# Minibinder variants against a Stephania Med15 KIX domain

Target, a Mediator complex subunit 15 KIX domain-containing protein from Stephania: MRMVSRRSERVEPPPPHFPNWRAQLDPASRSRIINKIMETLRRHLPISGPEGLIELQKIAVRFEEKIFDSASSQTDYLRKLSLKMLTMETKSQSTGGHNSSQASSAT

Starting binder, 91 residues: GFSEEQIERSVRWILLEFIDMGGEDEEGERQLIRIIKVLKKEGSREDLLYILDRAEDVVEENPEEYEEILYNPRVRRAFREFVRKARRELQ

Predicted starting complex, target first:
């Protein structure tokens, strides 16, 4: 009576927080994300020389690495990346941080 | 020299990266120092000295945003040491 053996292999989901989500994220996807971070950095820092771009690349790799290591799932990883990149874009657009003084500096 | 917008973006980026390090990431600090030296080459020494002065001012002017630097003694000390090291590299 083997009619249940295949189902038992799929009935028990893995515990949460297994690093298996990391194994399922392919290196090409991580590279595309690192490139997006690099593009964001290049928009916010006035760096154009080749030596500087190498240093930005290292920072983009570390940026991604820290989020990859701290995330609990692929969904969490993508959410943390989006939040950090949005935070960088938002704060770089104005001098007043998060307060409303932005309007006075625009005039 | 750098425009005011470039200075402001650089200040905000440096502060954001410093907070992510939590004051205990020596490799991250070295990367920040290297970027400051790159920025000096792209702009000027005066631009970077101004960026460092503004970074300290922005922290004090925005306490709710930078409370990790202002109210954590370890991070505050690390920030002061980072700024001192960065200024020395600009000499």
């Amino acid at each position: 009576m083997r009619m249940v053996s295949r189902r038992s292999e799929r009935v028990e989901p893995p515990p949460p927080h297994f690093p298996n989500w990391r194994a399922q994220l392919d290196p090409a996807s991580r590279s595309r994300i690192i490139n997006k971070i690099m593009e964001t950095l290049r928009r916010h820092l006035p760096i154009s020389g080749p030596e500087g771009l190498i240093e930005l690349q290292k920072i983009a790799v570390r940026f991604e690495e820290k989020i990859f290591d701290s995330a609990s799932s692929q969904t969490d990883y993508l959410r943390k990346l989006s939040l950090k990149m949005l935070t960088m874009e938002t704060k770089s657009q104005s001098t007043g941080g998060h307060n409303s003084s932005q309007a006075s500096s625009a005039t | 020299g750098f425009s005011e917008e470039q200075i402001e973006r650089s200040v905000r980026w440096i502060l954001l990266e410093f907070i992510d390090m939590g004051g205990e990431d020596e490799e991250g600090e070295r990367q920040l120092i290297r970027i400051i030296k790159v920025l000096k080459k792209e702009g000027s020494r005066e631009d970077l000295l101004y960026i460092l002065d503004r970074a300290e001012d922005v922290v004090e002017e925005n306490p709710e945003e930078y409370e990790e630097i202002l109210y954590n003694p370890r991070v505050r000390r690390a920030f002061r040491e980072f700024v001192r090291k960065a200024r020395r590299e600009l000499q």

The target's site combined a hydrophobic surface (Leu41, Leu45, Ile59, Phe63, Met88), a loop from Leu45 to Gly49, and a largely basic rim (Arg62, Lys66, Lys84, Lys91). The binder faced it with helices 1 and 2. All structures and binding outcomes here were computed, and none was measured. Each variant was built on the incumbent, the best design up to that point, and substitutions always refer to the binder.

## The rim and the loop

The substitution p.Glu27Asn likely made the binder neither tighter nor looser than the starting design. Glu27, in helix 2, had packed against target Arg62 and formed a salt bridge with it, whereas neutral Asn27 only grazed it. That charge pair appeared dispensable, and the incumbent stayed.

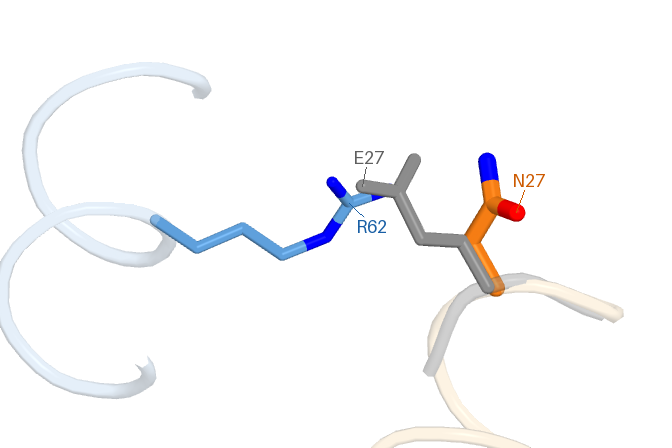
Position 27 in p.Glu27Asn beside target Arg62, with the old side chain gray, the new one orange and target residues blue. Throughout, dashed lines are the polar contacts of just the one model drawn; the text goes by what most predictions agree on, which may be fewer bonds.

Introducing p.Arg12Ala + p.Asp20Thr + p.Gln31Lys greatly decreased predicted affinity. Binder Arg12 had rested on target Lys91, Asp20 had paired with target Lys84, and Gln31 had contacted target Ile59 and hydrogen-bonded to Arg62. The variant had no reliable pose and was dropped. Removing an acid and adding a lysine beside a basic rim may have hurt, but no substitution was isolated.

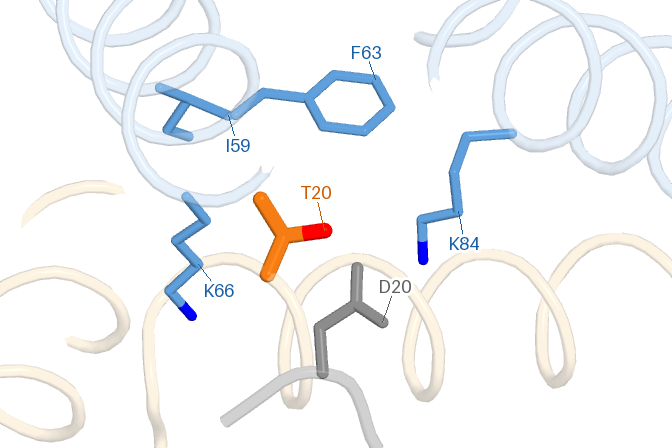
The p.Asp20Thr substitution with target Ile59, Phe63, Lys66 and Lys84.

Engineered into helix 2, p.Ile35Phe + p.Lys41Ile + p.Glu42Tyr sharply loosened modelled binding. Binder Ile35 had packed against target Ile47, Glu55 and Ile59, while binder Lys41 had brushed target Glu51. Binder Glu42 had hydrogen-bonded to the target loop at Ser48 and Gly49. No trustworthy complex emerged, perhaps because of crowding or lost hydrogen bonds, and the incumbent remained.

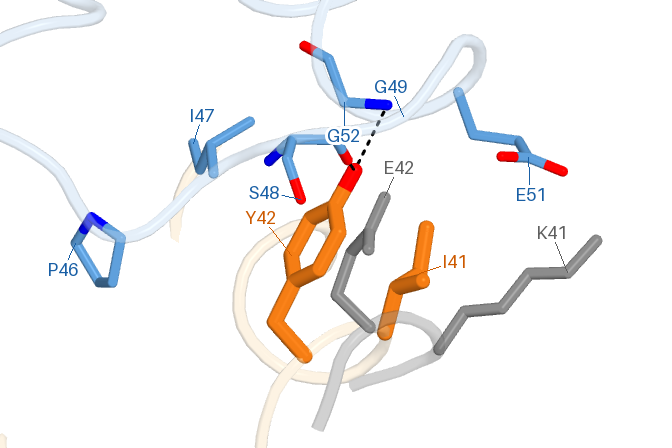
The p.Lys41Ile and p.Glu42Tyr substitutions with target Pro46 through Gly49, Glu51 and Gly52.

## Helix 1 and the loop's hydrophobic face

The p.Ser10Gly variant was predicted to bind more weakly than the incumbent and was discarded. Ser10, in helix 1, had lightly touched target His44, Leu45 and Pro46; glycine grazed only His44. Binder Arg9 also lost its hydrogen bond to the target Arg43 backbone. Glycine's flexibility may have destabilized the helix, which would matter more than these slight direct contacts suggested.

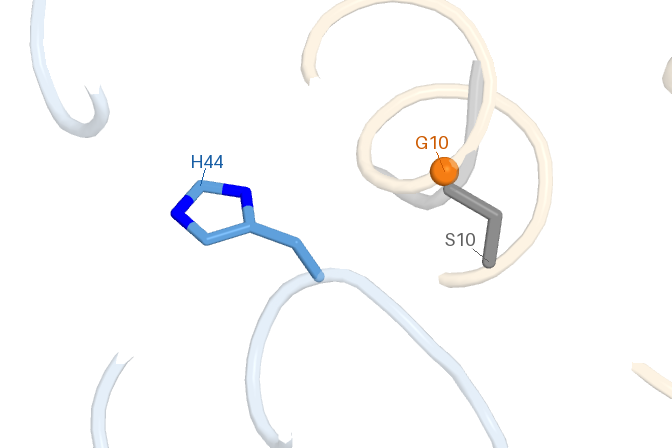
The p.Ser10Gly substitution beside target His44.

The substitution p.Leu16Lys likely made a tighter binder, which became the incumbent. Leu16, in helix 1, had packed on target Met88, whereas Lys16 lay against target Lys91. The pose shifted, bringing binder Trp13 onto target His44 and binder Ile35 onto target Leu45. Neighboring lysines offer no obvious attraction, so the gain may have come from this repositioning.

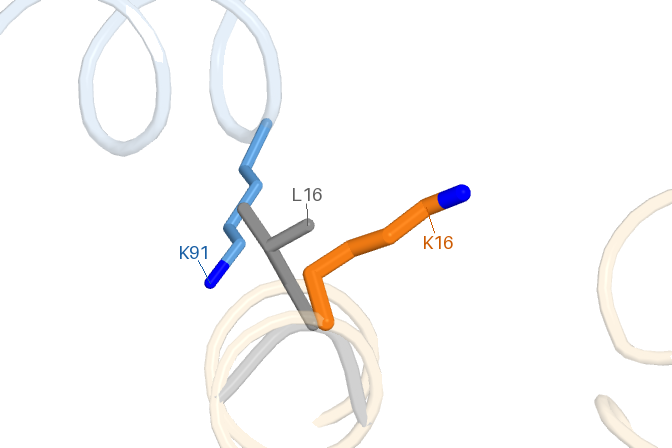
The p.Leu16Lys substitution beside target Lys91.

Introducing p.Leu39Ala left predicted affinity about the same. Leu39, in helix 2, had covered target Leu45, Pro46 and Ile47, while alanine scarcely reached the latter two. In the shifted pose, binder Phe2 met target Leu45 and binder Ser10 hydrogen-bonded to the target His44 backbone, possibly compensating. Leu39 was retained.

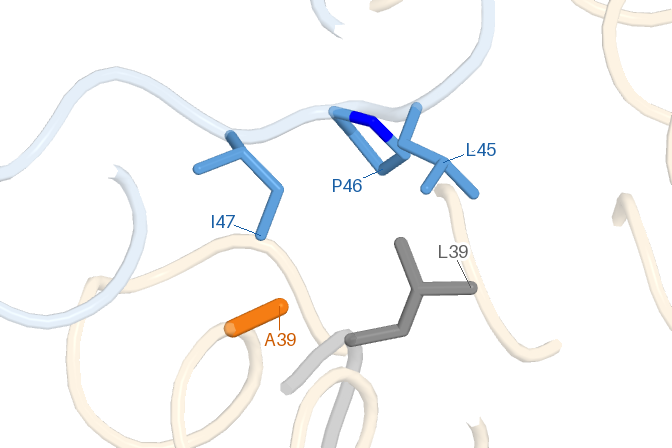
The p.Leu39Ala substitution with target Leu45, Pro46 and Ile47.

Engineered into the incumbent, p.Glu17Ile greatly loosened computed binding and was rejected. Glu17, in helix 1, had packed on target Phe63 and formed a salt bridge with target Lys84. Isoleucine lost both as the pose moved, making only glancing contact with target Leu41, Leu45 and Ile59. It apparently gave up a charge pair without supplying close packing in return.

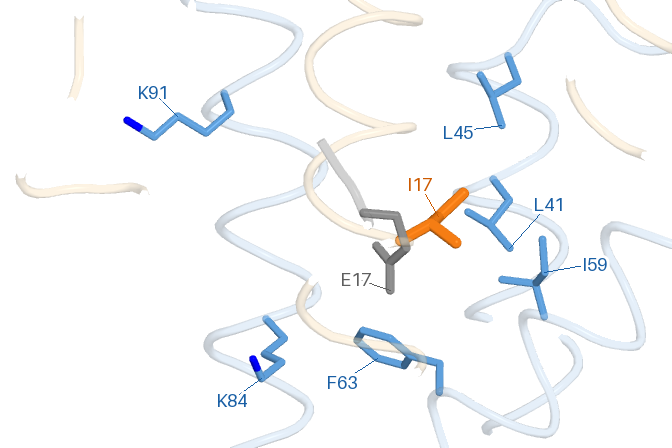
The p.Glu17Ile substitution with target Leu41, Leu45, Ile59, Phe63, Lys84 and Lys91.

## The flanks near target Arg62 and His44

The p.Gln31Leu variant was predicted to bind more strongly and took over as incumbent. Gln31, in helix 2, had by now been packing only on target Arg62. Leucine reached target Ile59, Arg62, Phe63 and Lys66, and binder Arg34 gained a salt bridge with target Glu55. A nonpolar side chain plausibly suited this spot because the long stems of arginine and lysine extend the hydrophobic surface.

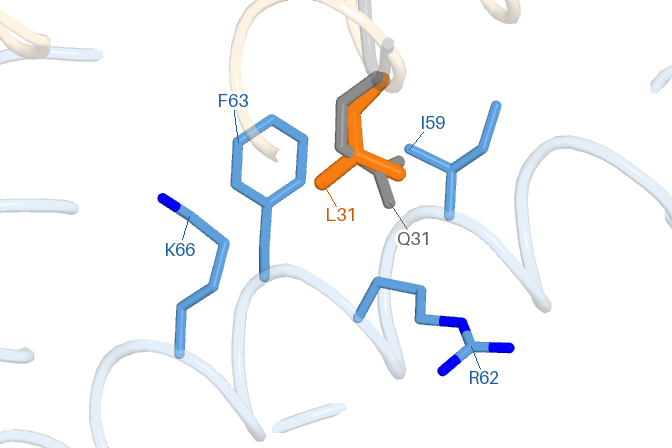
The p.Gln31Leu substitution with target Ile59, Arg62, Phe63 and Lys66.

The substitution p.Arg9Phe likely made a much looser binder and was not kept. Arg9, in helix 1, had lain against target His44; phenylalanine also reached target Leu41, Leu45 and Met88. However, the pose shifted, separating binder Trp13 from target His44 and binder Leu31 from target Phe63. The ring's inward placement may have disturbed better packing elsewhere.

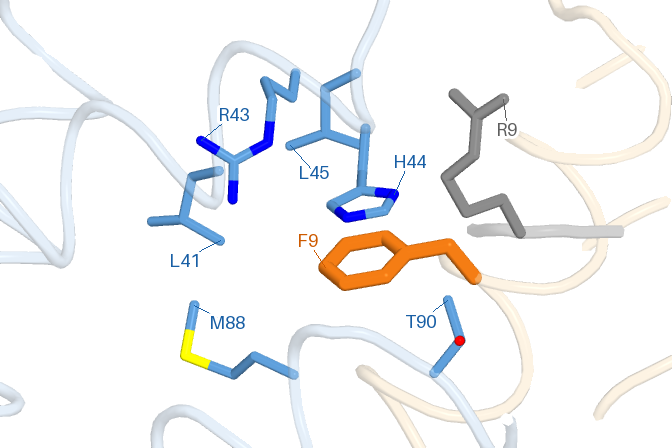
The p.Arg9Phe substitution with target Leu41, Arg43, His44, Leu45, Met88 and Thr90.

Introducing p.Ser10Asn + p.Asp20Asn + p.Asp25Ser decreased predicted affinity severely. Binder Ser10 had skimmed target His44 through Pro46, while binder Asp20 and the loop residue Asp25 had paired with target Lys84 and Lys66, respectively. The variant could not be placed with confidence and was dropped. Losing both acids was a plausible cause, though inseparable from the change at position 10.

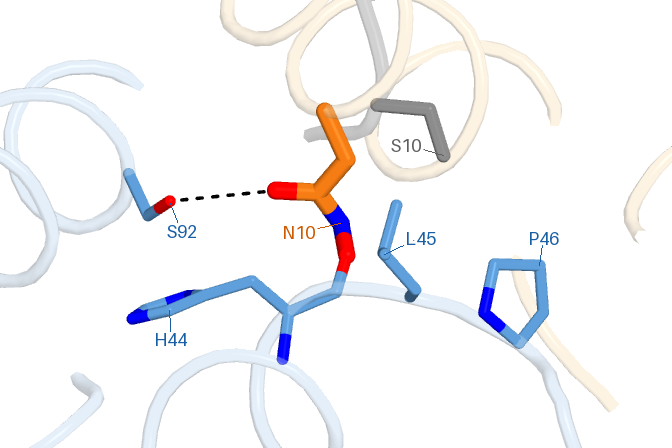
The p.Ser10Asn substitution with target His44, Leu45, Pro46 and Ser92.

Engineered into helix 1, p.Gln6Glu preserved modelled binding. Both side chains packed on target Pro46, suggesting that this contact depended on their similar shape more than on charge. The incumbent kept Gln6.

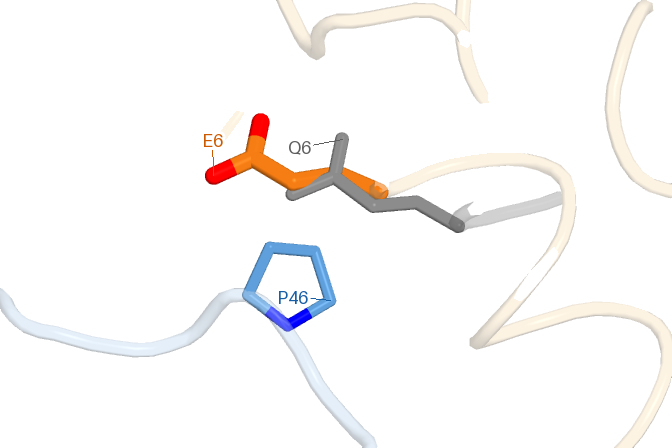
The p.Gln6Glu substitution beside target Pro46.

The p.Glu27Arg variant was predicted to bind about as strongly as the incumbent. Binder Glu27 had been lying against target Lys66; arginine kept that contact and added a salt bridge to target Asp69. Acidic, neutral and basic residues had now all been tolerated here, as might be expected at an exposed edge. Glu27 stayed.

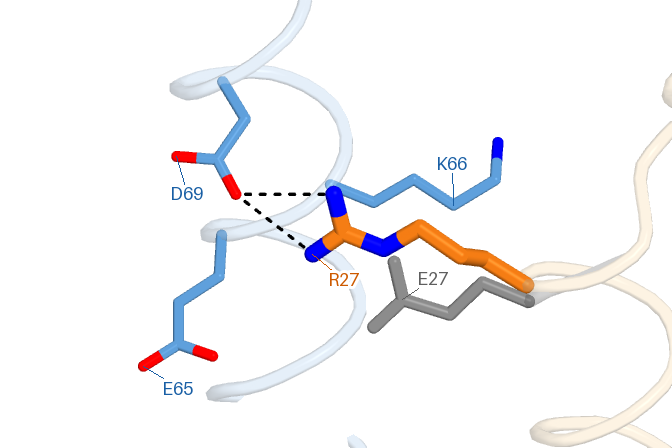
The p.Glu27Arg substitution with target Glu65, Lys66 and Asp69.

## Helix 1 across the hydrophobic surface

The combination p.Trp13Met + p.Glu17Leu + p.Leu48Ala likely made a tighter binder, and all three substitutions were carried forward. Binder Met13 kept tryptophan's contacts with target Leu41, His44, Leu45 and Met88, but not Phe63. Binder Leu17 gave up the salt bridge to target Lys84 and packed on target Leu41, Ile59 and Phe63. Binder position 48, in helix 3, had no consistent target contact before or after.

The pose shifted, and binder Lys16 gained hydrogen bonds to target Thr87 and the Lys84 backbone. Leucine may have fitted where beta-branched isoleucine had not, or the slimmer residue 13 may have made room. Credit could not be assigned to any one substitution.

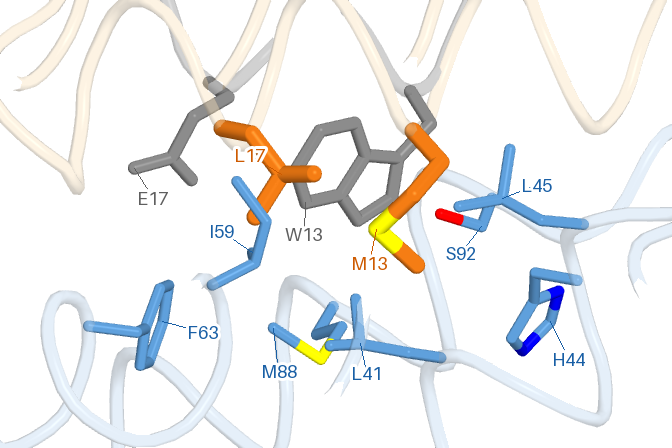
The p.Trp13Met and p.Glu17Leu substitutions with target Leu41, His44, Leu45, Ile59, Phe63, Met88 and Ser92.

Introducing p.Met13Val left predicted affinity essentially unchanged. The shorter valine still packed on target His44 and Leu45 but no longer reached Leu41 or Met88, suggesting that a long side chain was unnecessary here. Met13 remained in the incumbent.

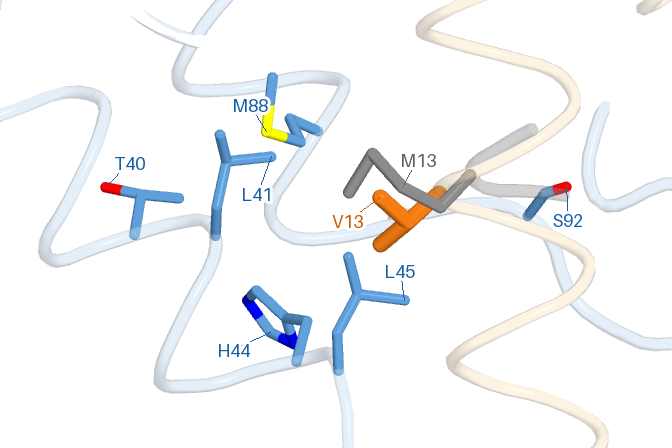
The p.Met13Val substitution with target Thr40, Leu41, His44, Leu45, Met88 and Ser92.

Engineered into the incumbent, the reversion p.Lys16Leu preserved computed binding. Leucine lost lysine's hydrogen bonds but kept its packing on target Thr87 and Met88. Lysine's earlier advantage therefore seemed to depend on the surrounding residues and pose. Lys16 was retained.

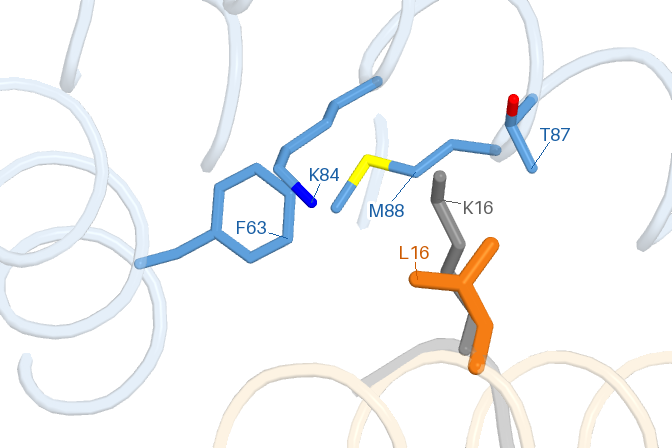
The p.Lys16Leu substitution with target Phe63, Lys84, Thr87 and Met88.

The p.Arg9Tyr variant was predicted to bind about as well as the incumbent, which stayed. Tyrosine exchanged arginine's hydrogen bond to the target Arg43 backbone for packing on target His44 and Thr90. Unlike phenylalanine earlier, it did not pack on target Leu41 or Leu45. Either its hydroxyl or the altered neighbors could explain the difference.

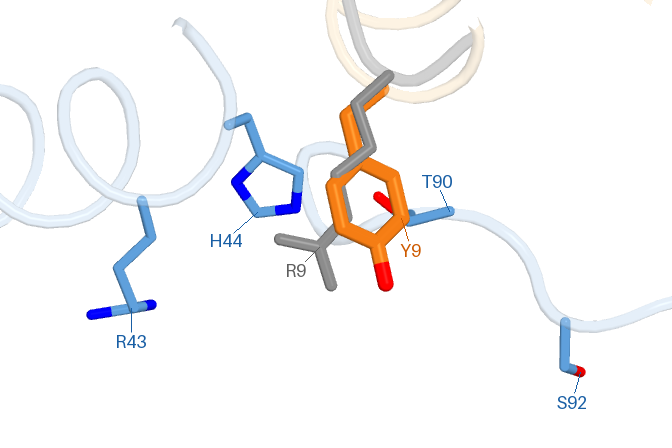
The p.Arg9Tyr substitution with target Arg43, His44, Thr90 and Ser92.

## The whole interface

The best design carried p.Trp13Met + p.Leu16Lys + p.Glu17Leu + p.Gln31Leu + p.Leu48Ala. It had a confidently modelled interface and was predicted to bind far better than the start.

Its sequence: GFSEEQIERSVRMILKLFIDMGGEDEEGERLLIRIIKVLKKEGSREDALYILDRAEDVVEENPEEYEEILYNPRVRRAFREFVRKARRELQ

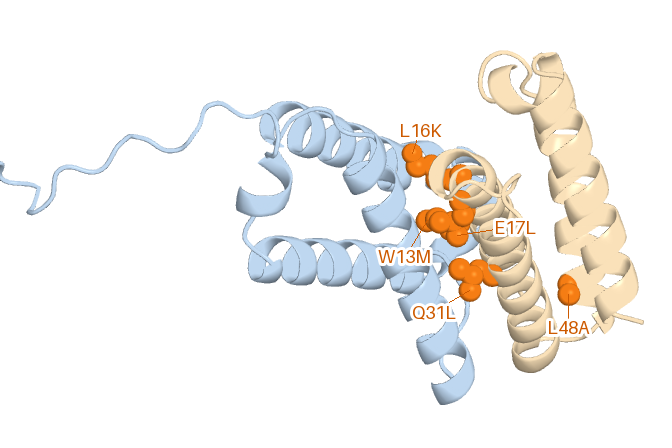
The final complex, with the target pale blue, the binder pale orange and side chains that differ from the start as orange spheres.

The predictions favored aliphatic packing over the target's hydrophobic surface. Binder position 13 accepted methionine or valine, and Leu17 worked in combination with Met13. Binder Leu31, beneficial on its own, ended against target Lys58 and Arg62. Binder Ile35, Val38 and Leu39 covered target Ile47, although position 39 tolerated alanine. Position 16 ultimately accepted lysine or leucine against target Thr87 and Met88.

Around this core, the models supported keeping binder Asp20 and Asp25 facing the basic rim, and Glu42 bonded to the target loop backbone, though these were changed only in combinations. Binder positions 6 and 27 were permissive. In the backgrounds tried, the predictions disfavored glycine at 10, isoleucine at 17 and phenylalanine at 9, whose added local contacts came with a shifted pose.